The binder covered a surface of a group II intron maturase-specific domain-containing protein from Actinomycetes, where arginine-rich helices met loops bearing prolines and aromatic side chains. The binder was an antibody Fv, and numbering ran sequentially along each chain. All structures and binding effects came from computation, and none was measured.

Target sequence: MSFQPAISKEALNKISREVRSWRLHQRIGSTFAQLAKAINPIVDGWMRYYGAFYRTALHPLLERINSYLMRWIRKKYRRLRTFKKALRAYQSAVRAYPAMFRHWRWTPHTWRTG

Starting Fv: VH: EVQLVESGGGLIQPGGSLRLSCAASGLIIRDYYMSWVRQAPGKGLEWVSVIRDKVMIAYADSVKGRFTISRDNSKNTLYLQMNSLRAEDTAVYYCARIDYGLDSWGQGTLVTVSS VL: DIQMTQSPSSLSASVGDRVTITCQASQDIENALNWYQQKPGKAPKLLIYDADYLQTGVPSRFSGSGSGTDFTFTISSLQPEDIATYYCQQMFKPPWTFGQGTRLEIK

Modelled complex:
Amino acid sequence: MSFQPAISKEALNKISREVRSWRLHQRIGSTFAQLAKAINPIVDGWMRYYGAFYRTALHPLLERINSYLMRWIRKKYRRLRTFKKALRAYQSAVRAYPAMFRHWRWTPHTWRTG
Amino acid sequence: EVQLVESGGGLIQPGGSLRLSCAASGLIIRDYYMSWVRQAPGKGLEWVSVIRDKVMIAYADSVKGRFTISRDNSKNTLYLQMNSLRAEDTAVYYCARIDYGLDSWGQGTLVTVSS
Amino acid sequence: DIQMTQSPSSLSASVGDRVTITCQASQDIENALNWYQQKPGKAPKLLIYDADYLQTGVPSRFSGSGSGTDFTFTISSLQPEDIATYYCQQMFKPPWTFGQGTRLEIK
């Protein structure tokens, strides 16, 4: 029998609120690299603390970050406002720099692509 | 326990083709970046390719256009299709799972390309 | 492509010695540097990830440090079972290049 204790609901809710509070999609004055630098220490802490036993439970929250990054692309770049164009740009960034955001090592997916 | 088992290596003539397989157990390969790494006899490690999904695929320049990484999620198996093989492709080929680094490796399968 | 240069290429040391291996990247890779051990005839084993984090199950005598371009791997007290070749690898961006390796022998 394989057992992996679930991360508490309170911990997941706290992470979800933290991600929402960042309002990444509104930070159109920053570059992708600057956004990564701002959140990576926090995200890295979550991955190291929870990831040993709760990686699967953490993945949807990490993918929510990616959905905010997609919204950021669509808001910052008028020529990339369609989902298809923004996704292409997002995927190109992931291919070129798969370690730019710490969590991309585990999942580059968004809710719509995952 | 994570296990990766490579197969499909062997002796092949230059210009030939082989398909390597990596059967995974103890992990769901769809959830990870998966990679091939090779090591020529007596030489160091060389990264060959990585896959996360149909879009997130990358190759070393030495194999681009000749090798294709793929996976079958229903069989939990990673593949490396190697075409137009050359003598310098002679190596032990490892598959590996990526977490923070290449944290699980198979035992390797030997590919020998010679006339 | 990011080049990874290890020093030394080989070394001999006695049981109990402190062993240091260095790795230099041709450009800034932040902390995206891993260390692997490979014993003869075996697959590599991850020891250290992200420059200084010890992989689960790896003895505490192994450690790593550094950031940017200069990285150090240390065995605090060499044991007989540490005979191996050690590799650094950057995972900052593809291609994920390895250093050429450092062969460690016991005197």

At the start, the heavy chain reached target Met47, Arg48, Arg55, Gln91, Val94 and the stretch from Trp104 to His109. The light chain met target Tyr97, Pro98, Arg48, Arg102 and Arg105. Each step was compared with the baseline, the best design up to that point.

Step 1 was heavy-chain R52T, and predicted binding fell sharply. In CDR-H2, Arg52 had hydrogen-bonded to the backbone of target Trp106 and rested against Pro108. Threonine was probably too short to do the same, though the variant gave no reliable pose to inspect. The baseline stayed.

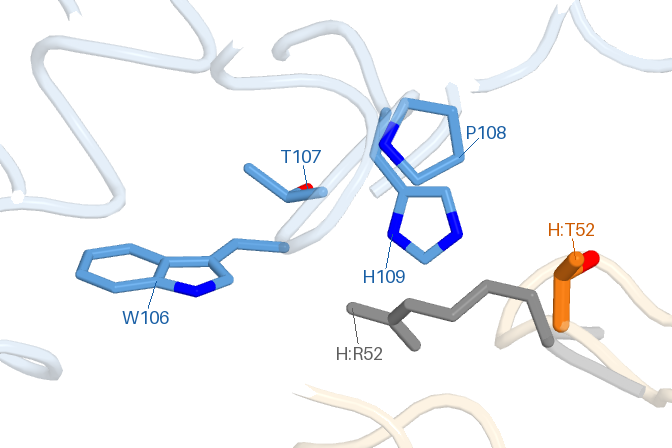
Heavy-chain R52T is laid onto the earlier pose, with the old side chain gray, the new one orange and target Trp106, Thr107, Pro108 and His109 blue. Dashes in these pictures mark polar contacts in a single prediction; the description keeps to bonds found in a majority of the models.

Step 2 paired heavy-chain D99E with light-chain P94I, and modelled engagement improved on the baseline. In CDR-H3, the longer Glu99 kept the salt bridge to target Arg55, lay against Trp106 and now hydrogen-bonded to it through its own backbone. In CDR-L3, Ile94 still touched target Pro98 and added a backbone-to-backbone hydrogen bond with Ala96, plausibly using the amide hydrogen that proline lacks. Heavy-chain Tyr33 lost its bond to the target Trp104 backbone. Both mutations were carried forward, with the credit undivided.

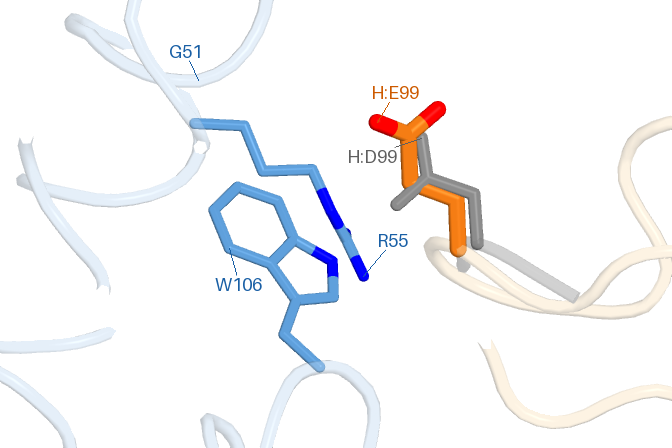
Heavy-chain D99E is shown with target Gly51, Arg55 and Trp106.

Step 3 logged heavy-chain Y100W with light-chain N31Y, and predicted affinity worsened greatly. Trp100 leaned on target Met47, Arg48, Arg102 and Trp106, but lacked tyrosine's hydrogen bond to the Met47 backbone. In CDR-L1, Tyr31 gave up asparagine's bond to target Arg102 and found no lasting contact. Added bulk apparently did not replace these polar links, and the pair was dropped.

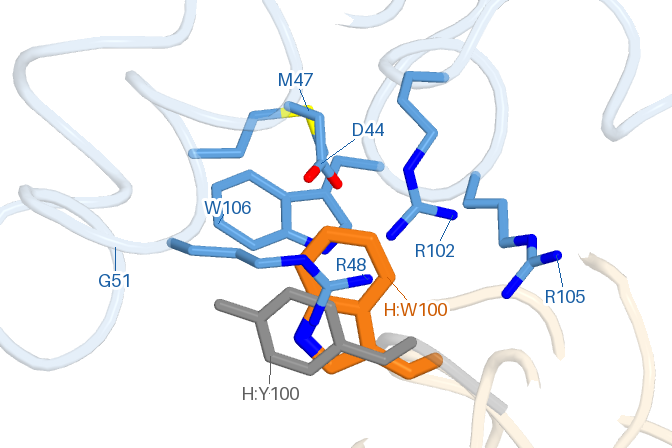
Heavy-chain Y100W is shown with target Met47, Arg48, Arg102, Arg105 and Trp106.

Step 4 modelled heavy-chain Y33F with light-chain D50N, which appeared to impair binding. In CDR-H1, Phe33 kept the contacts with target Arg105 and Pro108 and added Pro98. In CDR-L2, Asn50 removed a like-charge pairing with target Asp44, but reduced the salt bridge with Arg105 to a hydrogen bond. The charge may have been worth more than the repulsion it caused, although the missing hydroxyl could also have mattered. Neither mutation was kept.

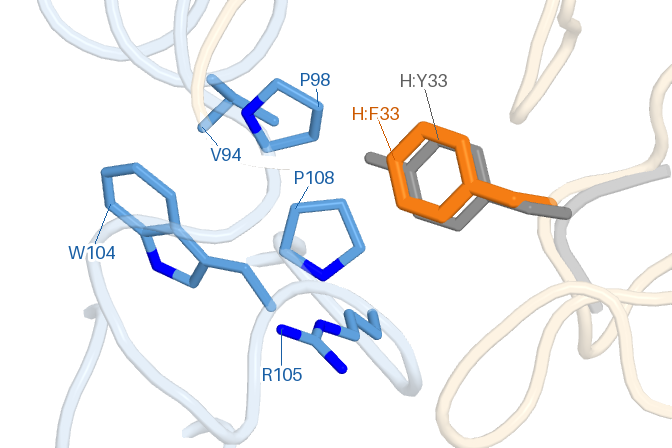
Heavy-chain Y33F is shown with target Pro98, Trp104, Arg105 and Pro108.

In step 5, with heavy-chain I57W and light-chain K93W, computed affinity declined steeply. Trp57 pressed on target Arg95, which isoleucine had only grazed, and Trp93 lay against target Tyr97 as lysine had. Elsewhere, heavy-chain Glu99 lost its hold on target Trp106, and heavy-chain Tyr100 lost its Met47 bond. The large rings may have shifted CDR-H3 out of place, and both were discarded.

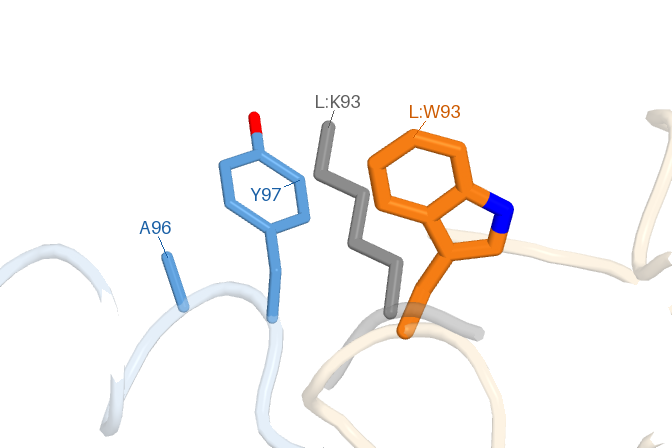
Light-chain K93W is shown with target Ala96 and Tyr97.

Step 6 was heavy-chain R52K, and the prediction, in a word, was worse. Lysine kept the positive charge but only brushed target Trp106 and Pro108, without arginine's hydrogen bond. Heavy-chain Glu99 and Tyr100 also lost their bonds to target Trp106 and Met47. Charge alone seemed insufficient, so Arg52 stayed.

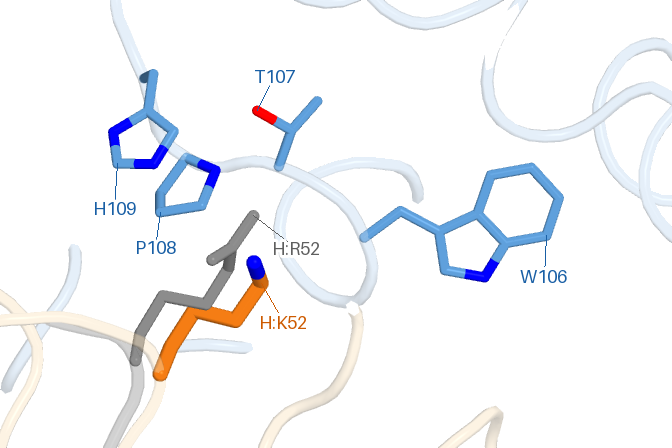
Heavy-chain R52K is shown with target Trp106, Thr107, Pro108 and His109.

Step 7 was heavy-chain R52S, and predicted binding went far downward. No dependable pose emerged. Like threonine, serine presumably could not span the distance to the target Trp106 backbone, and it was set aside.

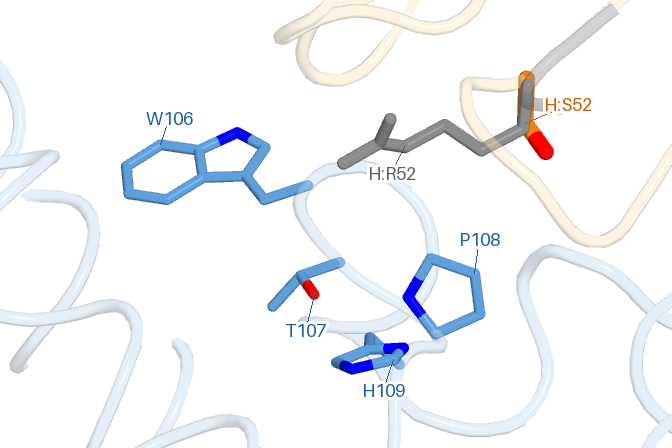
Heavy-chain R52S is shown with target Trp106, Thr107, Pro108 and His109.

Step 8 combined heavy-chain D31W and Y33G, leaving modelled engagement far below the baseline. The backbone of Asp31 had bonded to target Arg55, and Tyr33 had covered target Arg105 and Pro108. Glycine removed that ring and may have loosened CDR-H1, but without a trustworthy pose the cause stayed uncertain. The baseline was unchanged.

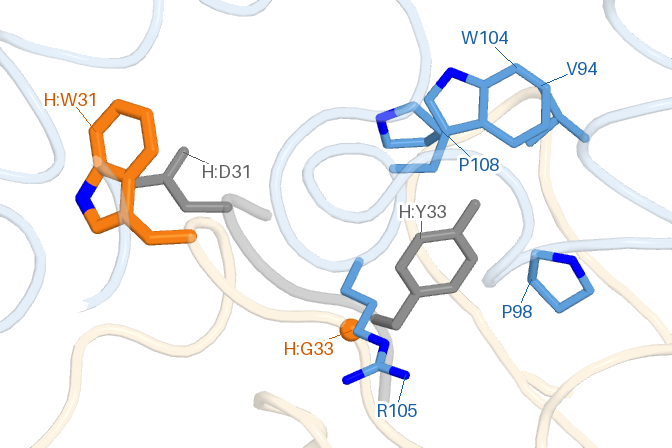
The heavy-chain D31W and Y33G variant is shown with target Val94, Pro98, Trp104, Arg105 and Pro108.

Step 9 logged heavy-chain I98N with light-chain K93E, and expected affinity worsened. Asn98 lost isoleucine's faint contact with target Arg105. Glu93 still lay against target Tyr97, but the reversed charge found no salt bridge on this basic surface. Heavy-chain Tyr100 lost its bonds to target Met47 and Arg105, suggesting a disturbed CDR-H3. The pair was dropped.

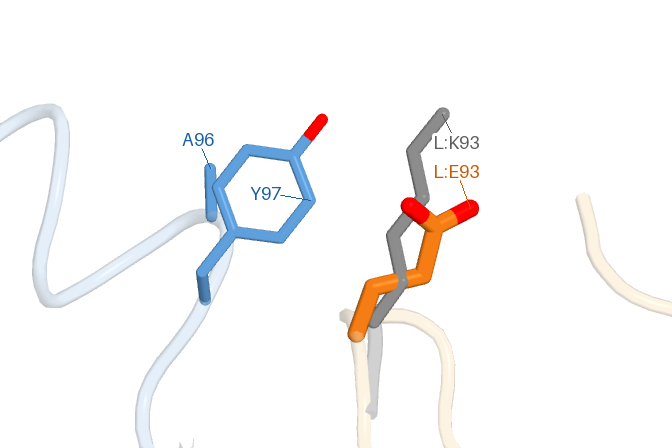
Light-chain K93E is shown with target Ala96 and Tyr97.

Step 10 modelled heavy-chain R52N, which appeared to impair binding severely. Asparagine still touched target Pro108 but made no bond to the Trp106 backbone, and heavy-chain Tyr100 again lost its Met47 bond. The position seemed to need both the reach and the guanidinium group of arginine, which was retained.

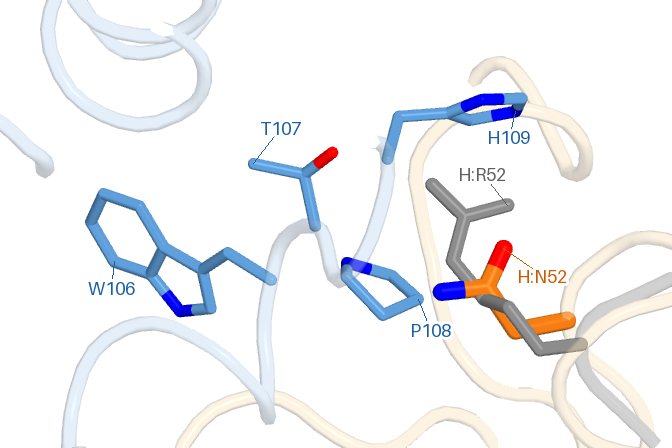
Heavy-chain R52N is shown with target Trp106, Thr107, Pro108 and His109.

In step 11, with heavy-chain Y33I and light-chain F92Q, predicted affinity declined heavily. The mutations removed aromatic rings that had rested on target Arg105 and Pro108, and on target Tyr97, respectively. The complex could not be placed with confidence, so neither loss could be singled out. Both were discarded.

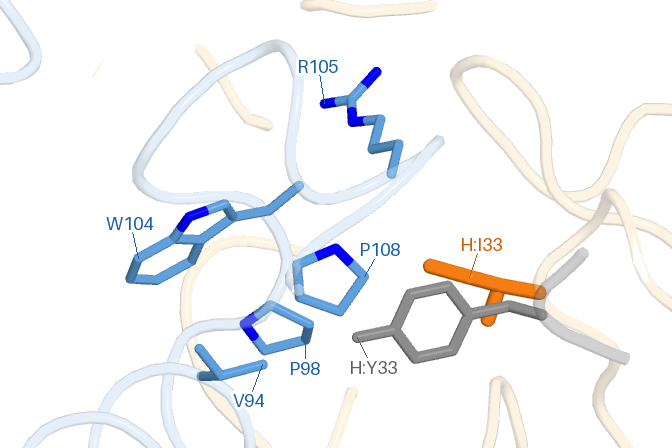
Heavy-chain Y33I is shown with target Pro98, Trp104, Arg105 and Pro108.

Step 12 was light-chain F92L, and the prediction came out better. Phenylalanine had sat against target Tyr97, whereas leucine only skimmed Ala96 through Met100 and Arg102. These contacts did not explain the gain, though a smaller hydrophobic side chain may have fitted more easily. Leu92 joined the baseline.

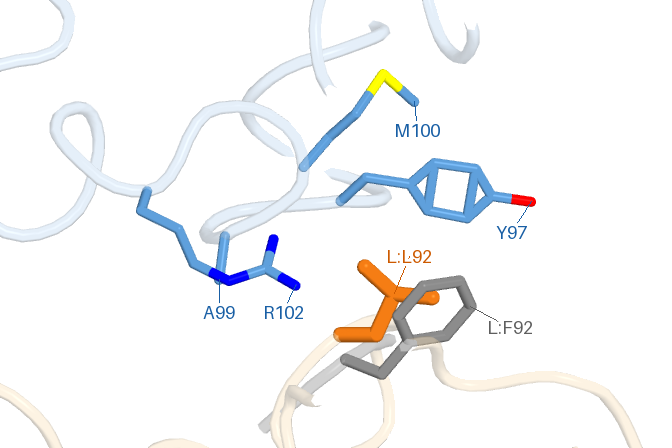
Light-chain F92L is shown with target Tyr97, Ala99, Met100 and Arg102.

Step 13 was light-chain Y53H, and predicted binding moved in no clear direction. In CDR-L2, histidine both hydrogen-bonded to target Arg48 and lay against it, as tyrosine had. Either polar ring seemed adequate, and the baseline kept Tyr53.

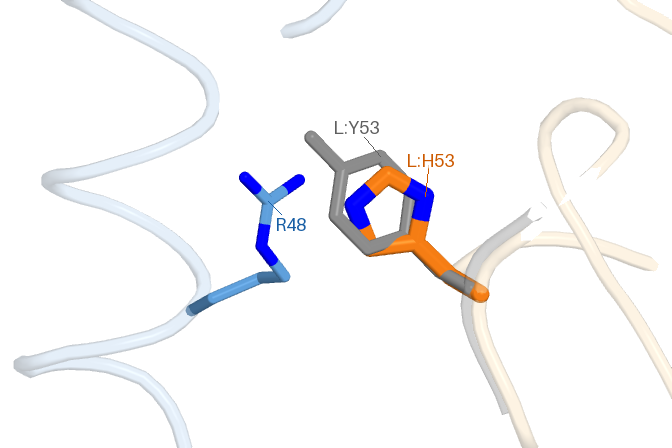
Light-chain Y53H is shown with target Arg48.

Step 14 paired heavy-chain A58S with light-chain A32L, and modelled engagement improved. Heavy-chain Ala58 had made no stable contact, while serine's hydroxyl could reach the target Arg95 backbone, where a hydrogen bond formed. Light-chain Leu32 settled against target Ala99 and Arg102, where alanine had only grazed Arg102. Heavy-chain Tyr100 also gained packing on target Arg105, and light-chain Leu92 on Tyr97. Both mutations may have filled unused space, and they entered the baseline together.

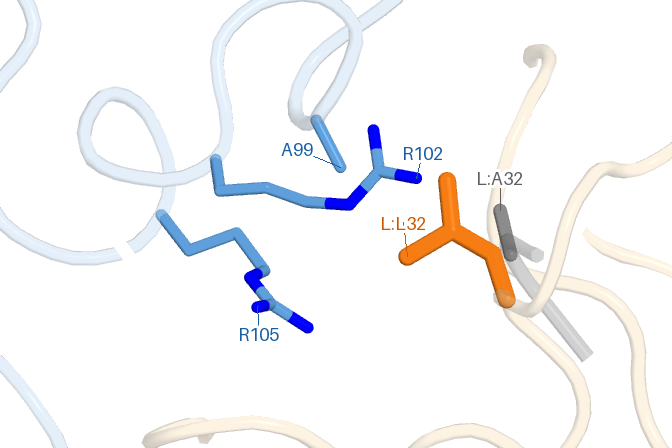
Light-chain A32L is shown with target Ala99, Arg102 and Arg105.

Step 15 logged heavy-chain Y32N with light-chain Y49F, and computed affinity was roughly maintained. Asn32 kept only a faint contact with target Arg55, against which tyrosine had rested, and heavy-chain Asp31 lost its bond there. Framework Phe49 stayed marginal to target Arg48, like the tyrosine before it. Heavy-chain Tyr100 gained packing on Arg48, perhaps offsetting the losses. The baseline stayed.

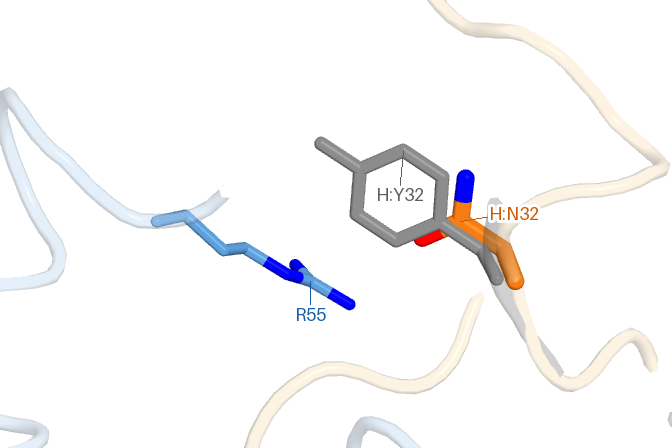
Heavy-chain Y32N is shown with target Arg55.

Step 16 modelled heavy-chain M56K with light-chain W96I, which appeared to impair binding greatly. Met56 had nestled against target Gln91, Val94 and Pro108, and Trp96 against target Pro98. A charge in that largely nonpolar patch, or the loss of the ring on proline, could have been responsible, but no credible pose was available to tell. The pair was dropped.

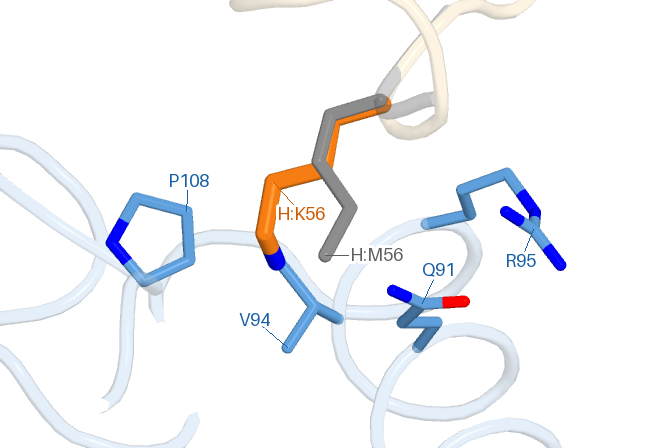
Heavy-chain M56K is laid onto the earlier pose, with target Gln91, Val94, Arg95 and Pro108.

The best design was the step 14 baseline, carrying heavy-chain A58S and D99E with light-chain A32L, F92L and P94I. Its interface was modelled with confidence, and its predicted binding was far better than at the start.

Final Fv: VH: EVQLVESGGGLIQPGGSLRLSCAASGLIIRDYYMSWVRQAPGKGLEWVSVIRDKVMISYADSVKGRFTISRDNSKNTLYLQMNSLRAEDTAVYYCARIEYGLDSWGQGTLVTVSS VL: DIQMTQSPSSLSASVGDRVTITCQASQDIENLLNWYQQKPGKAPKLLIYDADYLQTGVPSRFSGSGSGTDFTFTISSLQPEDIATYYCQQMLKIPWTFGQGTRLEIK

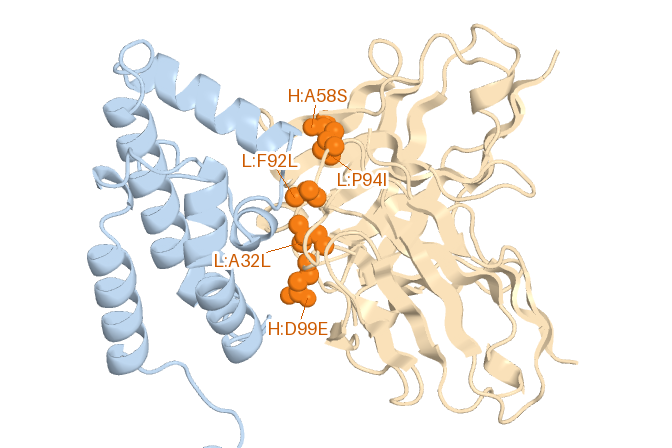
The whole final complex is shown with the target pale blue, the binder pale orange and the side chains that differ from the start as orange spheres.

Overall, the predictions favored a binder that bonded to the target's exposed backbone: heavy-chain Arg52 to Trp106, heavy-chain Tyr100 to Met47, heavy-chain Ser58 to Arg95, and the backbone of light-chain Ile94 to Ala96. Arg52 had the clearest support, since every replacement fared worse. Around the target loop from Tyr97 to Ala99, they favored medium-sized aliphatic side chains at light-chain 32, 92 and 94.

On the evidence of paired mutations, they also favored glutamate at heavy-chain 99 beside target Trp106, and keeping heavy-chain Tyr33 and Met56 on Pro108, light-chain Trp96 on Pro98, and light-chain Asn31 and Asp50 facing the target's arginines. Light-chain 53 accepted either polar ring, and heavy-chain 32 and light-chain 49 tolerated a joint change. The predictions argued against shortening heavy-chain 52, stripping the ring from heavy-chain 33, or adding large aromatics where the extra contact came at the cost of existing hydrogen bonds.